The target is an HMA domain-containing protein from Treponema.

Target sequence: MEQKIYVAGMTGSEDEQKTAAAVSAVAGVKRCVVNFEKAQVFVDYDENTADIEKTIRDAISSCGFDVLG

Starting antibody Fv, with each chain numbered sequentially: VH: EVQLVESGGGLVQPGGSLRLSCAASGFTDGVYRDHWVRQAPGKGLEWVASIFTEIDTTYYADSVKGRFTISADTSKNTAYLQMNSLRAEDTAVYYCARSDLTRGPGIPFDYWGQGTLVTVSS VL: DIQMTQSPSSLSASVGDRVTITCRASQSIRNRLAWYQQKPGKAPKLLIYSASSLESGVPSRFSGSRSGTDFTLTISSLQPEDFATYYCQQGTASTATFGEGTKVEIK

In silico complex, binder last:
């Protein structure tokens, strides 16, 4: 399952790396690409993992950024 | 040079309607969020509404929910505020503002227009 | 809802004075706070974002700091062009809240 998530507040590669690490650590996430210049987090994940979409959003928020939508 | 220009303000009676426009120019590639902020005469700033067109998401202050609608036409680089059922307490200068979402946390209002006056009076 | 309590509501100062304005958030907002300057008849202008980051083109005499839910704007040496009203603002993904403002007047 692939999803594009808009995230406000990332300003550079350090923020990208932090966010990518947090999202990649979520069980069921297969692939994560973060692009701060587009305010985007792209994720590929196993949709059969319970509550995975909420867990991904919470992981991003715990980095100090704001998930839009 | 980036610019936001409001228009559509004026005098209207209570219960009336107005539509404000905010024309954006000079902005380059980026991820932006549009806002309306108002300031009653002699008072502070009050956030009114926001729109993020990439996911068609809108937000409103409780004081205007159900009466005001924010929208945008991205092909014209223009945001709108439709104001219905206007009340005397809606009298204010209305600013449009724009956030660059690649700034740090807090979603600051990076760019502001000059404002347009709305007067709601009998 | 997050409330922003700004103080003082007004102050009088002379050119060269150190000026300090505070905002308190009703709950933790981390560093999600901006400061604006507004002159009469003009739109607000962003000074500080993310609590302490200086906006491009803003003089270095402006600085911001945070201690818990208390935020401070400091003008290290007040200049004639700094007489204005100052606002703090917090923002979430969905809402924004401004402080009530602090009017800085010439003594």
């Amino acid at each position: 399952m692939e999803q594009k998530i808009y995230v406000a507040g990332m300003t550079g590669s350090e923020d990208e790396q932090k966010t990518a690490a947090a999202v990649s650590a979520v069980a069921g996430v297969k692939r994560c690409v973060v692009n701060f210049e587009k305010a985007q987090v792209f994720v590929d994940y196993d949709e059969n993992t319970a509550d995975i979409e909420k867990t991904i959003r919470d992981a991003i928020s715990s980095c100090g950024f704001d998930v839009l939508g | 040079e980036v610019q936001l220009v409001e228009s559509g303000g004026g005098l209207v009676q209570p219960g009336g309607s107005l539509r404000l426009s905010c024309a954006a120019s000079g902005f380059t590639d980026g991820v932006y969020r549009d806002h309306w902020v108002r300031q009653a005469p002699g008072k502070g700033l009050e956030w009114v509404a926001s729109i993020f067109t990439e996911i068609d998401t809108t937000y409103y202050a409780d004081s205007v929910k159900g009466r005001f609608t924010i929208s945008a036409d991205t092909s014209k680089n223009t945001a709108y505020l439709q104001m219905n059922s206007l009340r005397a307490e809606d009298t204010a200068v209305y600013y449009c503002a724009r956030s660059d979402l690649t700034r740090g946390p807090g979603i600051p209002f990076d760019y502001w227009g000059q404002g347009t006056l709305v007067t709601v009076s009998s | 809802d997050i409330q922003m309590t700004q103080s003082p509501s007004s102050l009088s100062a002379s050119v060269g004075d150190r000026v300090t304005i505070t905002c308190r958030a009703s709950q933790s907002i981390r560093n999600r706070l901006a400061w604006y300057q507004q002159k009469p008849g003009k739109a607000p202008k962003l000074l500080i974002y993310s609590a302490s980051s200086l906006e491009s083109g803003v003089p270095s005499r402006f600085s911001g700091s945070r201690s818990g839910t208390d935020f401070t704007l400091t003008i290290s040496s007040l200049q004639p062009e700094d007489f204005a009203t100052y606002y703090c603002q917090q923002g979430t993904a969905s809402t924004a809240t401004f402080g009530e403002g602090t009017k800085v007047e010439i003594k």

All structures and binding effects here are computed, not measured.

Problem. With the starting design as the reference, what does heavy-chain Phe52Asn + Thr102Asn do?

Solution. The predicted loss is large, with no reliable binding pose. Phe52 packed against target Tyr6 and Leu68, and Thr102 against target Glu37. Small, polar asparagine probably replaces the aromatic ring poorly, though either mutation could be responsible.

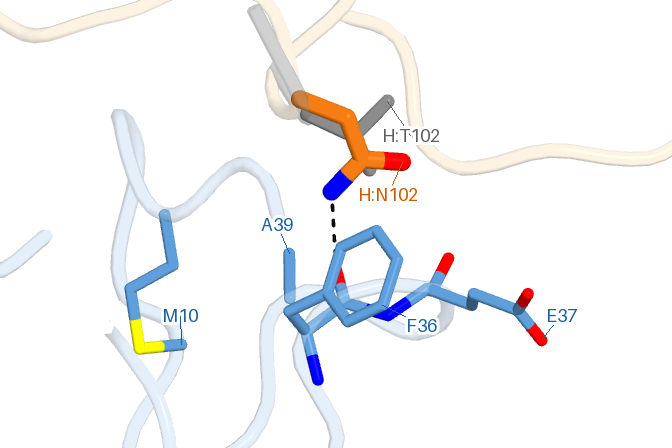
Heavy-chain Thr102Asn near target Phe36 and Glu37, with the old side chain gray, the new orange and the target blue. Only one of the repeated predictions is pictured each time, with dashes for its possible hydrogen bonds; the text goes by what most predictions agree on, which may be fewer bonds.

Problem. How does heavy-chain Arg103Gly + light-chain Glu55Gln compare?

Solution. The prediction is essentially level, so the reference stays. Glycine keeps arginine's backbone hydrogen bond to target Gly9, which needs no side chain. Heavy-chain Pro105 gains packing on that same glycine, while light-chain position 55 makes no steady contact either way.

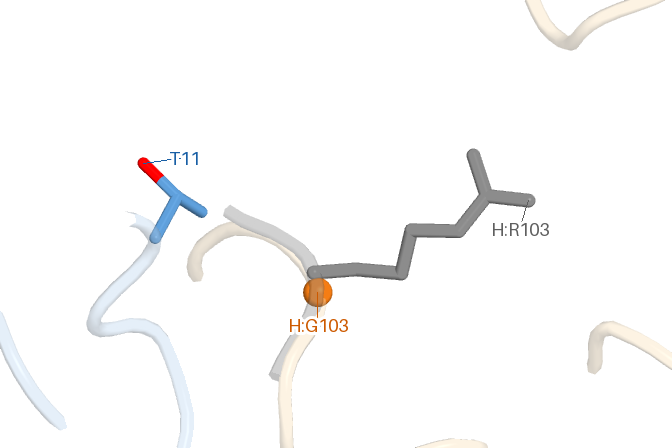
Heavy-chain Arg103Gly beside target Thr11.

Problem. What follows from heavy-chain Leu101Ala + light-chain Ala93Leu?

Solution. This candidate comes out far behind in the prediction and cannot be placed confidently. Leu101 packed on target Ala8 and Leu68 and bonded backbone to backbone with Gly9, while Ala93 only grazed target Val67 and Leu68. Lost hydrophobic packing or new crowding could be the cause.

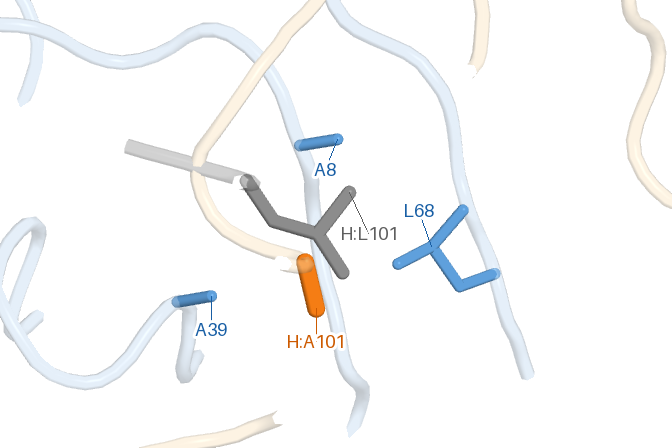
Heavy-chain Leu101Ala with target Ala8, Ala39 and Leu68.

Problem. What about light-chain Arg30Phe alone?

Solution. Predicted stability is about unchanged, and the reference stands. Arginine's hydrogen bond to the backbone of target Ser61 disappears, and phenylalanine finds no lasting contact. That bond appears dispensable.

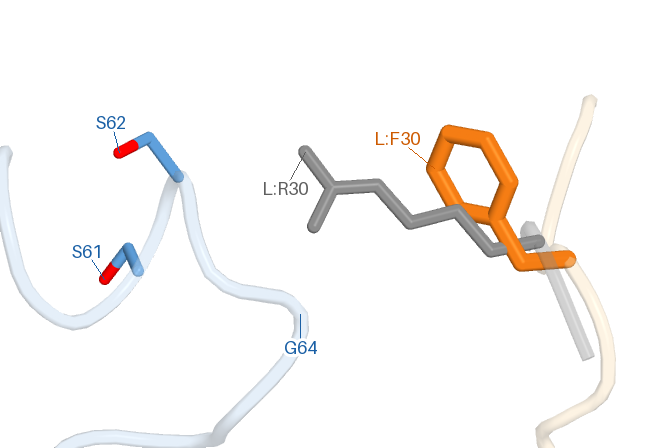
Light-chain Arg30Phe near target Ser61, Ser62 and Gly64.

Problem. How does heavy-chain Phe52Ile + Pro105Ala fare?

Solution. It is predicted to destabilize the complex greatly, leaving the pose uncertain. Isoleucine is hydrophobic but lacks the flat ring that lay against target Tyr6 and Leu68. Pro105 only brushed target Gly9 and Gly64, so the ring is the likelier loss.

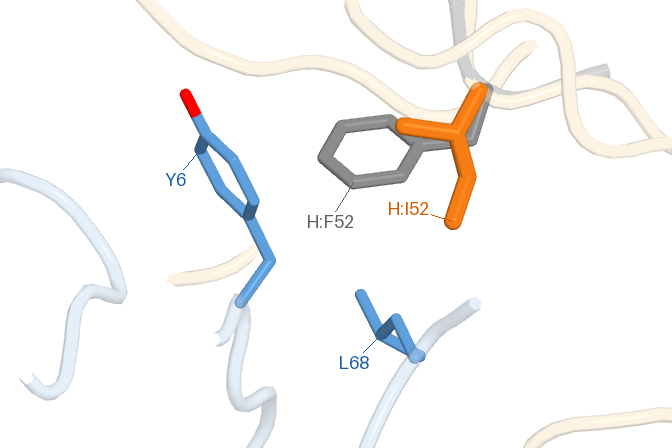
Heavy-chain Phe52Ile with target Tyr6 and Leu68.

Problem. What happens with heavy-chain Val31Leu + Leu101Tyr?

Solution. A large loss is predicted, and no dependable pose emerges. Val31 sat against target Tyr6, Lys38 and Ala39, and Leu101 against target Ala8 and Leu68. Both replacements are larger, and either may overfill its space.

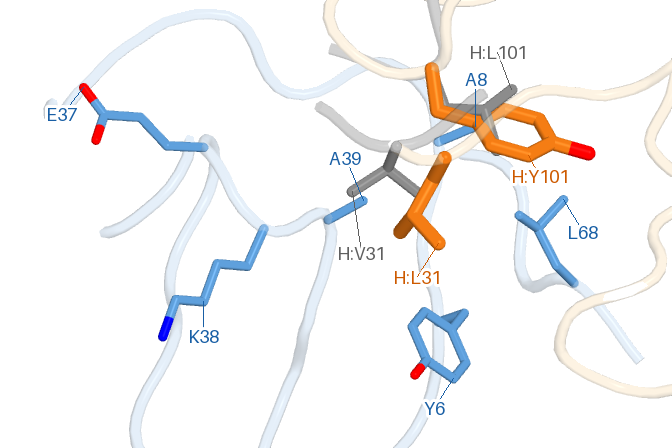
Heavy-chain Val31Leu + Leu101Tyr among target Tyr6, Ala8, Lys38, Ala39 and Leu68.

Problem. Where does heavy-chain Thr102Ser + Arg103Gln land?

Solution. It comes out behind in the prediction. Gln103 preserves the backbone bond to target Gly9, but Ser102 gives up threonine's packing on target Glu37 and only skims Met10, Thr11 and Phe36. The missing methyl group may be the cause.

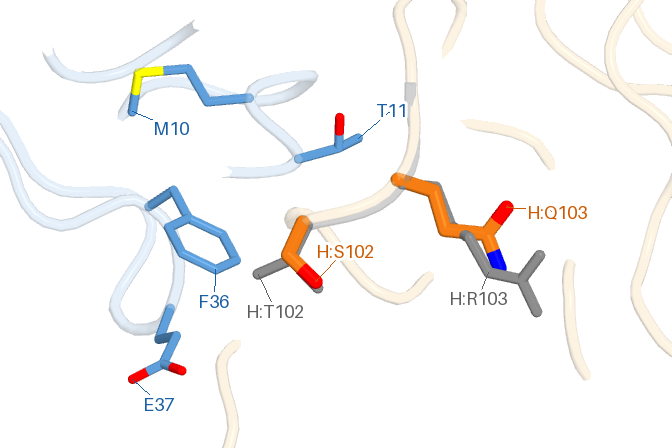
Heavy-chain Thr102Ser + Arg103Gln near target Met10, Thr11, Phe36 and Glu37.

Problem. What is the effect of heavy-chain Thr57Val + light-chain Thr95Ser?

Solution. The pair is predicted to stabilize the complex and joins the reference. Position 57 in CDR-H2 lightly touches target Gly69 before and after, and position 95 in CDR-L3 has no steady contact. These contacts do not explain the gain.

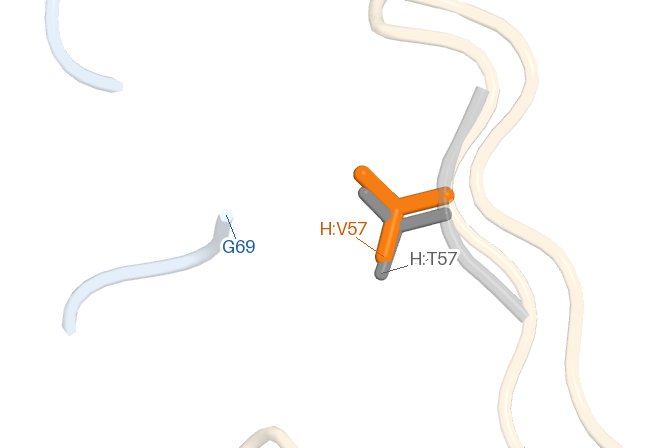
Heavy-chain Thr57Val beside target Gly69.

Problem. How does heavy-chain Pro105Ala + light-chain Arg30Leu compare?

Solution. This is a predicted gain, and both mutations carry forward. Ala105 still grazes target Gly9 and Gly64, but no longer Asp66. Leu30 trades arginine's hydrogen bond, by now to the backbone of target Ser62, for light contact with Ser61, Ser62 and Gly64.

Elsewhere, light-chain Arg32 gains a hydrogen bond to the target's Ser61 backbone, while heavy-chain Val31 and Val57 gain packing on target Tyr6 and Gly69, respectively. The interface may be settling more closely, though neither mutation can be credited alone. The result also points to Phe52Ile as the earlier problem in Phe52Ile + Pro105Ala.

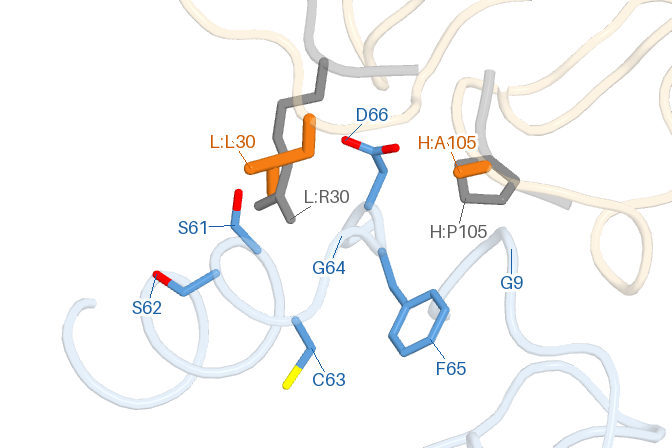
Light-chain Arg30Leu + heavy-chain Pro105Ala near target Gly9, Ser61, Ser62 and Gly64.

Problem. What does heavy-chain Thr53Trp + Thr102Ser do?

Solution. The candidate falls far behind in the prediction. Ser102 packs on target Phe36 as well as Glu37, but light-chain Arg32 loses a hydrogen bond to target Ser61. Position 53 makes no steady target contact either way, so bulky tryptophan might instead disturb CDR-H2 itself.

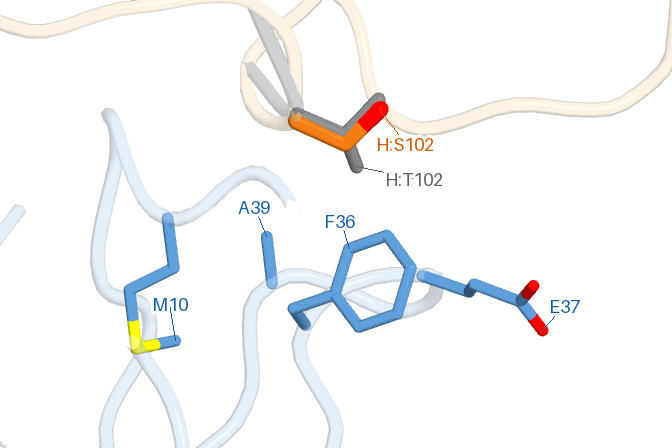
Heavy-chain Thr102Ser near target Phe36 and Glu37.

Problem. And heavy-chain Thr102Val + light-chain Arg32Tyr?

Solution. The predicted loss is large, with no trustworthy pose. Arg32 formed a salt bridge with target Asp66, packed on Gly64 and Asp66, and hydrogen-bonded to Ser61 and the backbones of Ser61 and Phe65. Neutral tyrosine cannot reproduce that network. Valine keeps the shape of Thr102, which packed on target Glu37, but its lack of a hydroxyl may also matter.

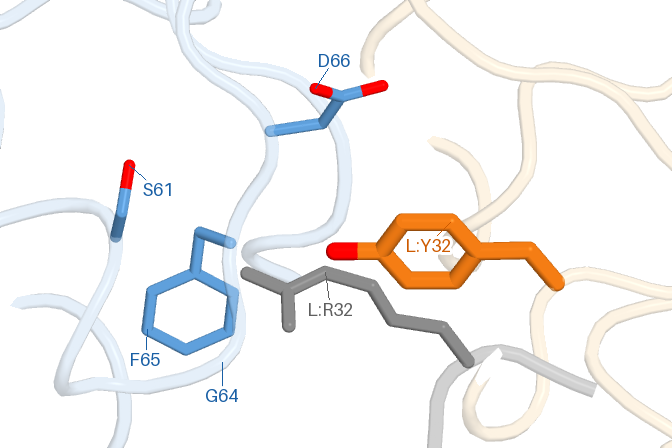
Light-chain Arg32Tyr with target Ser61, Gly64, Phe65 and Asp66.

Problem. What does heavy-chain Thr102Ser do by itself?

Solution. It is predicted to destabilize the complex. Packing shifts from target Glu37 to Phe36. Heavy-chain Val57 loses its packing on target Gly69, and light-chain Arg32 a hydrogen bond to target Ser61. Heavy-chain Arg103 gains a backbone bond to target Gly9 and heavy-chain Ile107 packs on target Asp66, apparently without compensating.

Threonine's methyl probably helps seat CDR-H3. The larger loss with Thr53Trp added suggests that tryptophan carries its own cost.

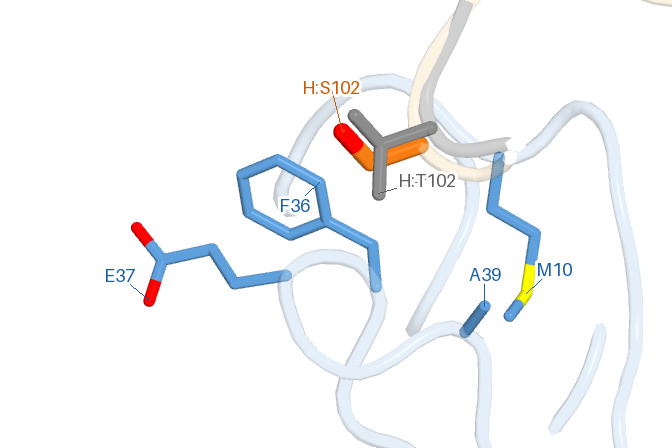
Heavy-chain Thr102Ser with target Met10, Phe36, Glu37 and Ala39.

Problem. How does heavy-chain Ile55Met + light-chain Arg32Glu fare?

Solution. Strong destabilization is predicted, and the binding mode is unresolved. Glutamate replaces the salt-bridge partner of target Asp66 with a like charge, which should repel it. Flexible methionine may also fit target Tyr6 and Leu68 less well than isoleucine did.

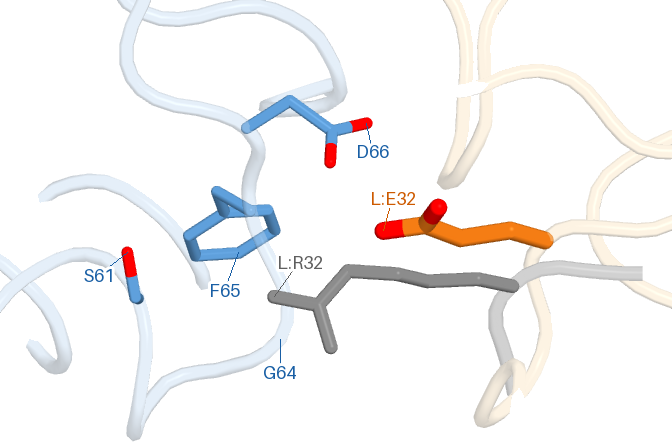
Light-chain Arg32Glu near target Ser61 and Asp66.

Problem. What follows from heavy-chain Gly106Asn + light-chain Arg32His?

Solution. This pair comes out far behind in the prediction, without a convincing pose. Histidine is shorter than arginine and mostly neutral, so it probably cannot span target Ser61 and Asp66. Gly106 only brushed that aspartate, and a side chain there could add crowding.

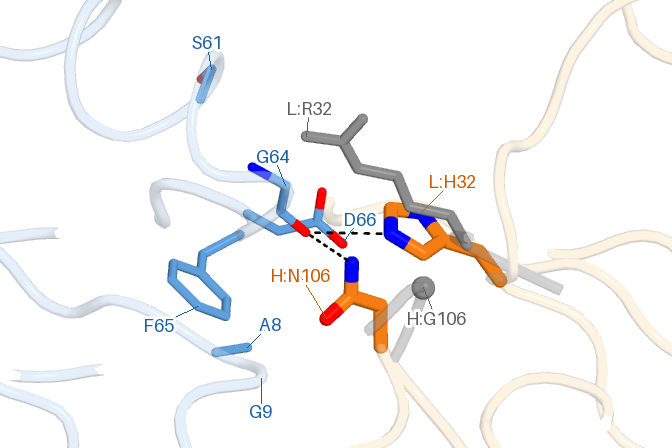
Light-chain Arg32His + heavy-chain Gly106Asn near target Gly9, Ser61 and Asp66.

Problem. What happens with heavy-chain Gly104Trp + light-chain Ala93Ser?

Solution. Another large loss is predicted, with the placement in doubt. Gly104 lay lightly against target Gly9 and Thr11, and Ala93 against target Asp66, Val67 and Leu68. Tryptophan may clash or strain the loop, while serine brings a hydroxyl near hydrophobic residues. Their effects cannot be separated.

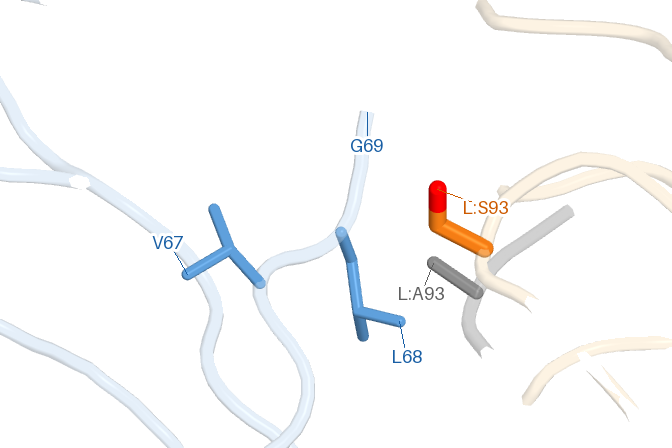
Light-chain Ala93Ser near target Val67, Leu68 and Gly69.

Problem. What is the effect of heavy-chain Asp110Gln?

Solution. It comes out ahead in the prediction and becomes the reference. Neither residue contacts the target steadily, so the contacts offer no explanation. Removing a negative charge at the base of CDR-H3 might alter the loop's shape or ease repulsion from the acidic target.

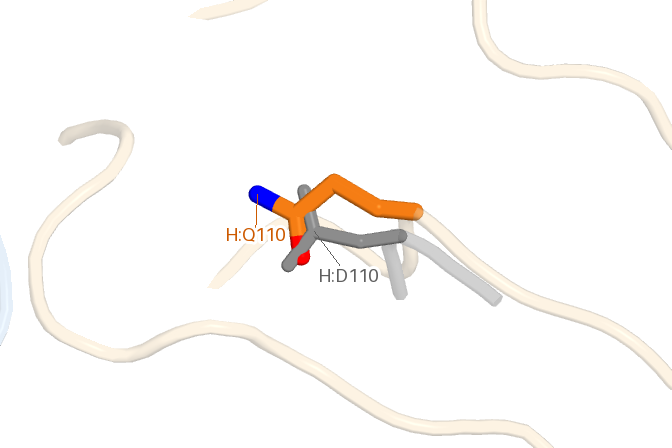
Heavy-chain Asp110Gln, with no target residue close enough to draw.

The best design carries heavy-chain Thr57Val + Pro105Ala + Asp110Gln and light-chain Arg30Leu + Thr95Ser. It comes out far ahead of the start in the prediction, with a confidently modelled interface.

Final sequence: VH: EVQLVESGGGLVQPGGSLRLSCAASGFTDGVYRDHWVRQAPGKGLEWVASIFTEIDVTYYADSVKGRFTISADTSKNTAYLQMNSLRAEDTAVYYCARSDLTRGAGIPFQYWGQGTLVTVSS VL: DIQMTQSPSSLSASVGDRVTITCRASQSILNRLAWYQQKPGKAPKLLIYSASSLESGVPSRFSGSRSGTDFTLTISSLQPEDFATYYCQQGTASSATFGEGTKVEIK

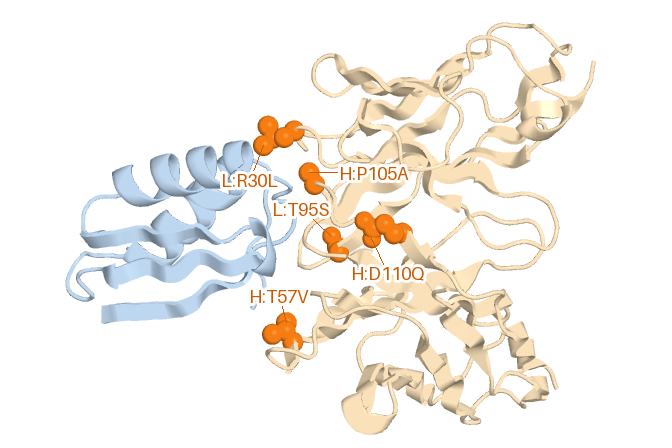
The final complex, with the target pale blue, the binder pale orange and mutated side chains as orange spheres.

The predictions favor hydrophobic cover for target Tyr6, Ala8 and Leu68: an aromatic ring at heavy-chain 52 and aliphatic side chains such as heavy-chain Ile55, Leu101 and Ile107. Leu101 also bonds to the backbone of target Gly9. Compact, branched residues suit the neighboring surface, with heavy-chain Val31 on target Lys38 and Ala39, and heavy-chain Thr102 on target Glu37. At target Gly69, heavy-chain Val57 packs and heavy-chain Tyr59 hydrogen-bonds to the backbone.

Target Asp66, Ser61 and the Phe65 backbone appear to want a long, positive hydrogen-bond donor, supplied by light-chain Arg32. Light-chain position 30 is more tolerant, with leucine finally packing on target Ser62.

The predictions argue against serine at heavy-chain 102. On the weaker evidence of paired mutations, they also discourage replacing light-chain Arg32 or heavy-chain Phe52, resizing heavy-chain Leu101, and adding bulk at heavy-chain 53, 104 or 106.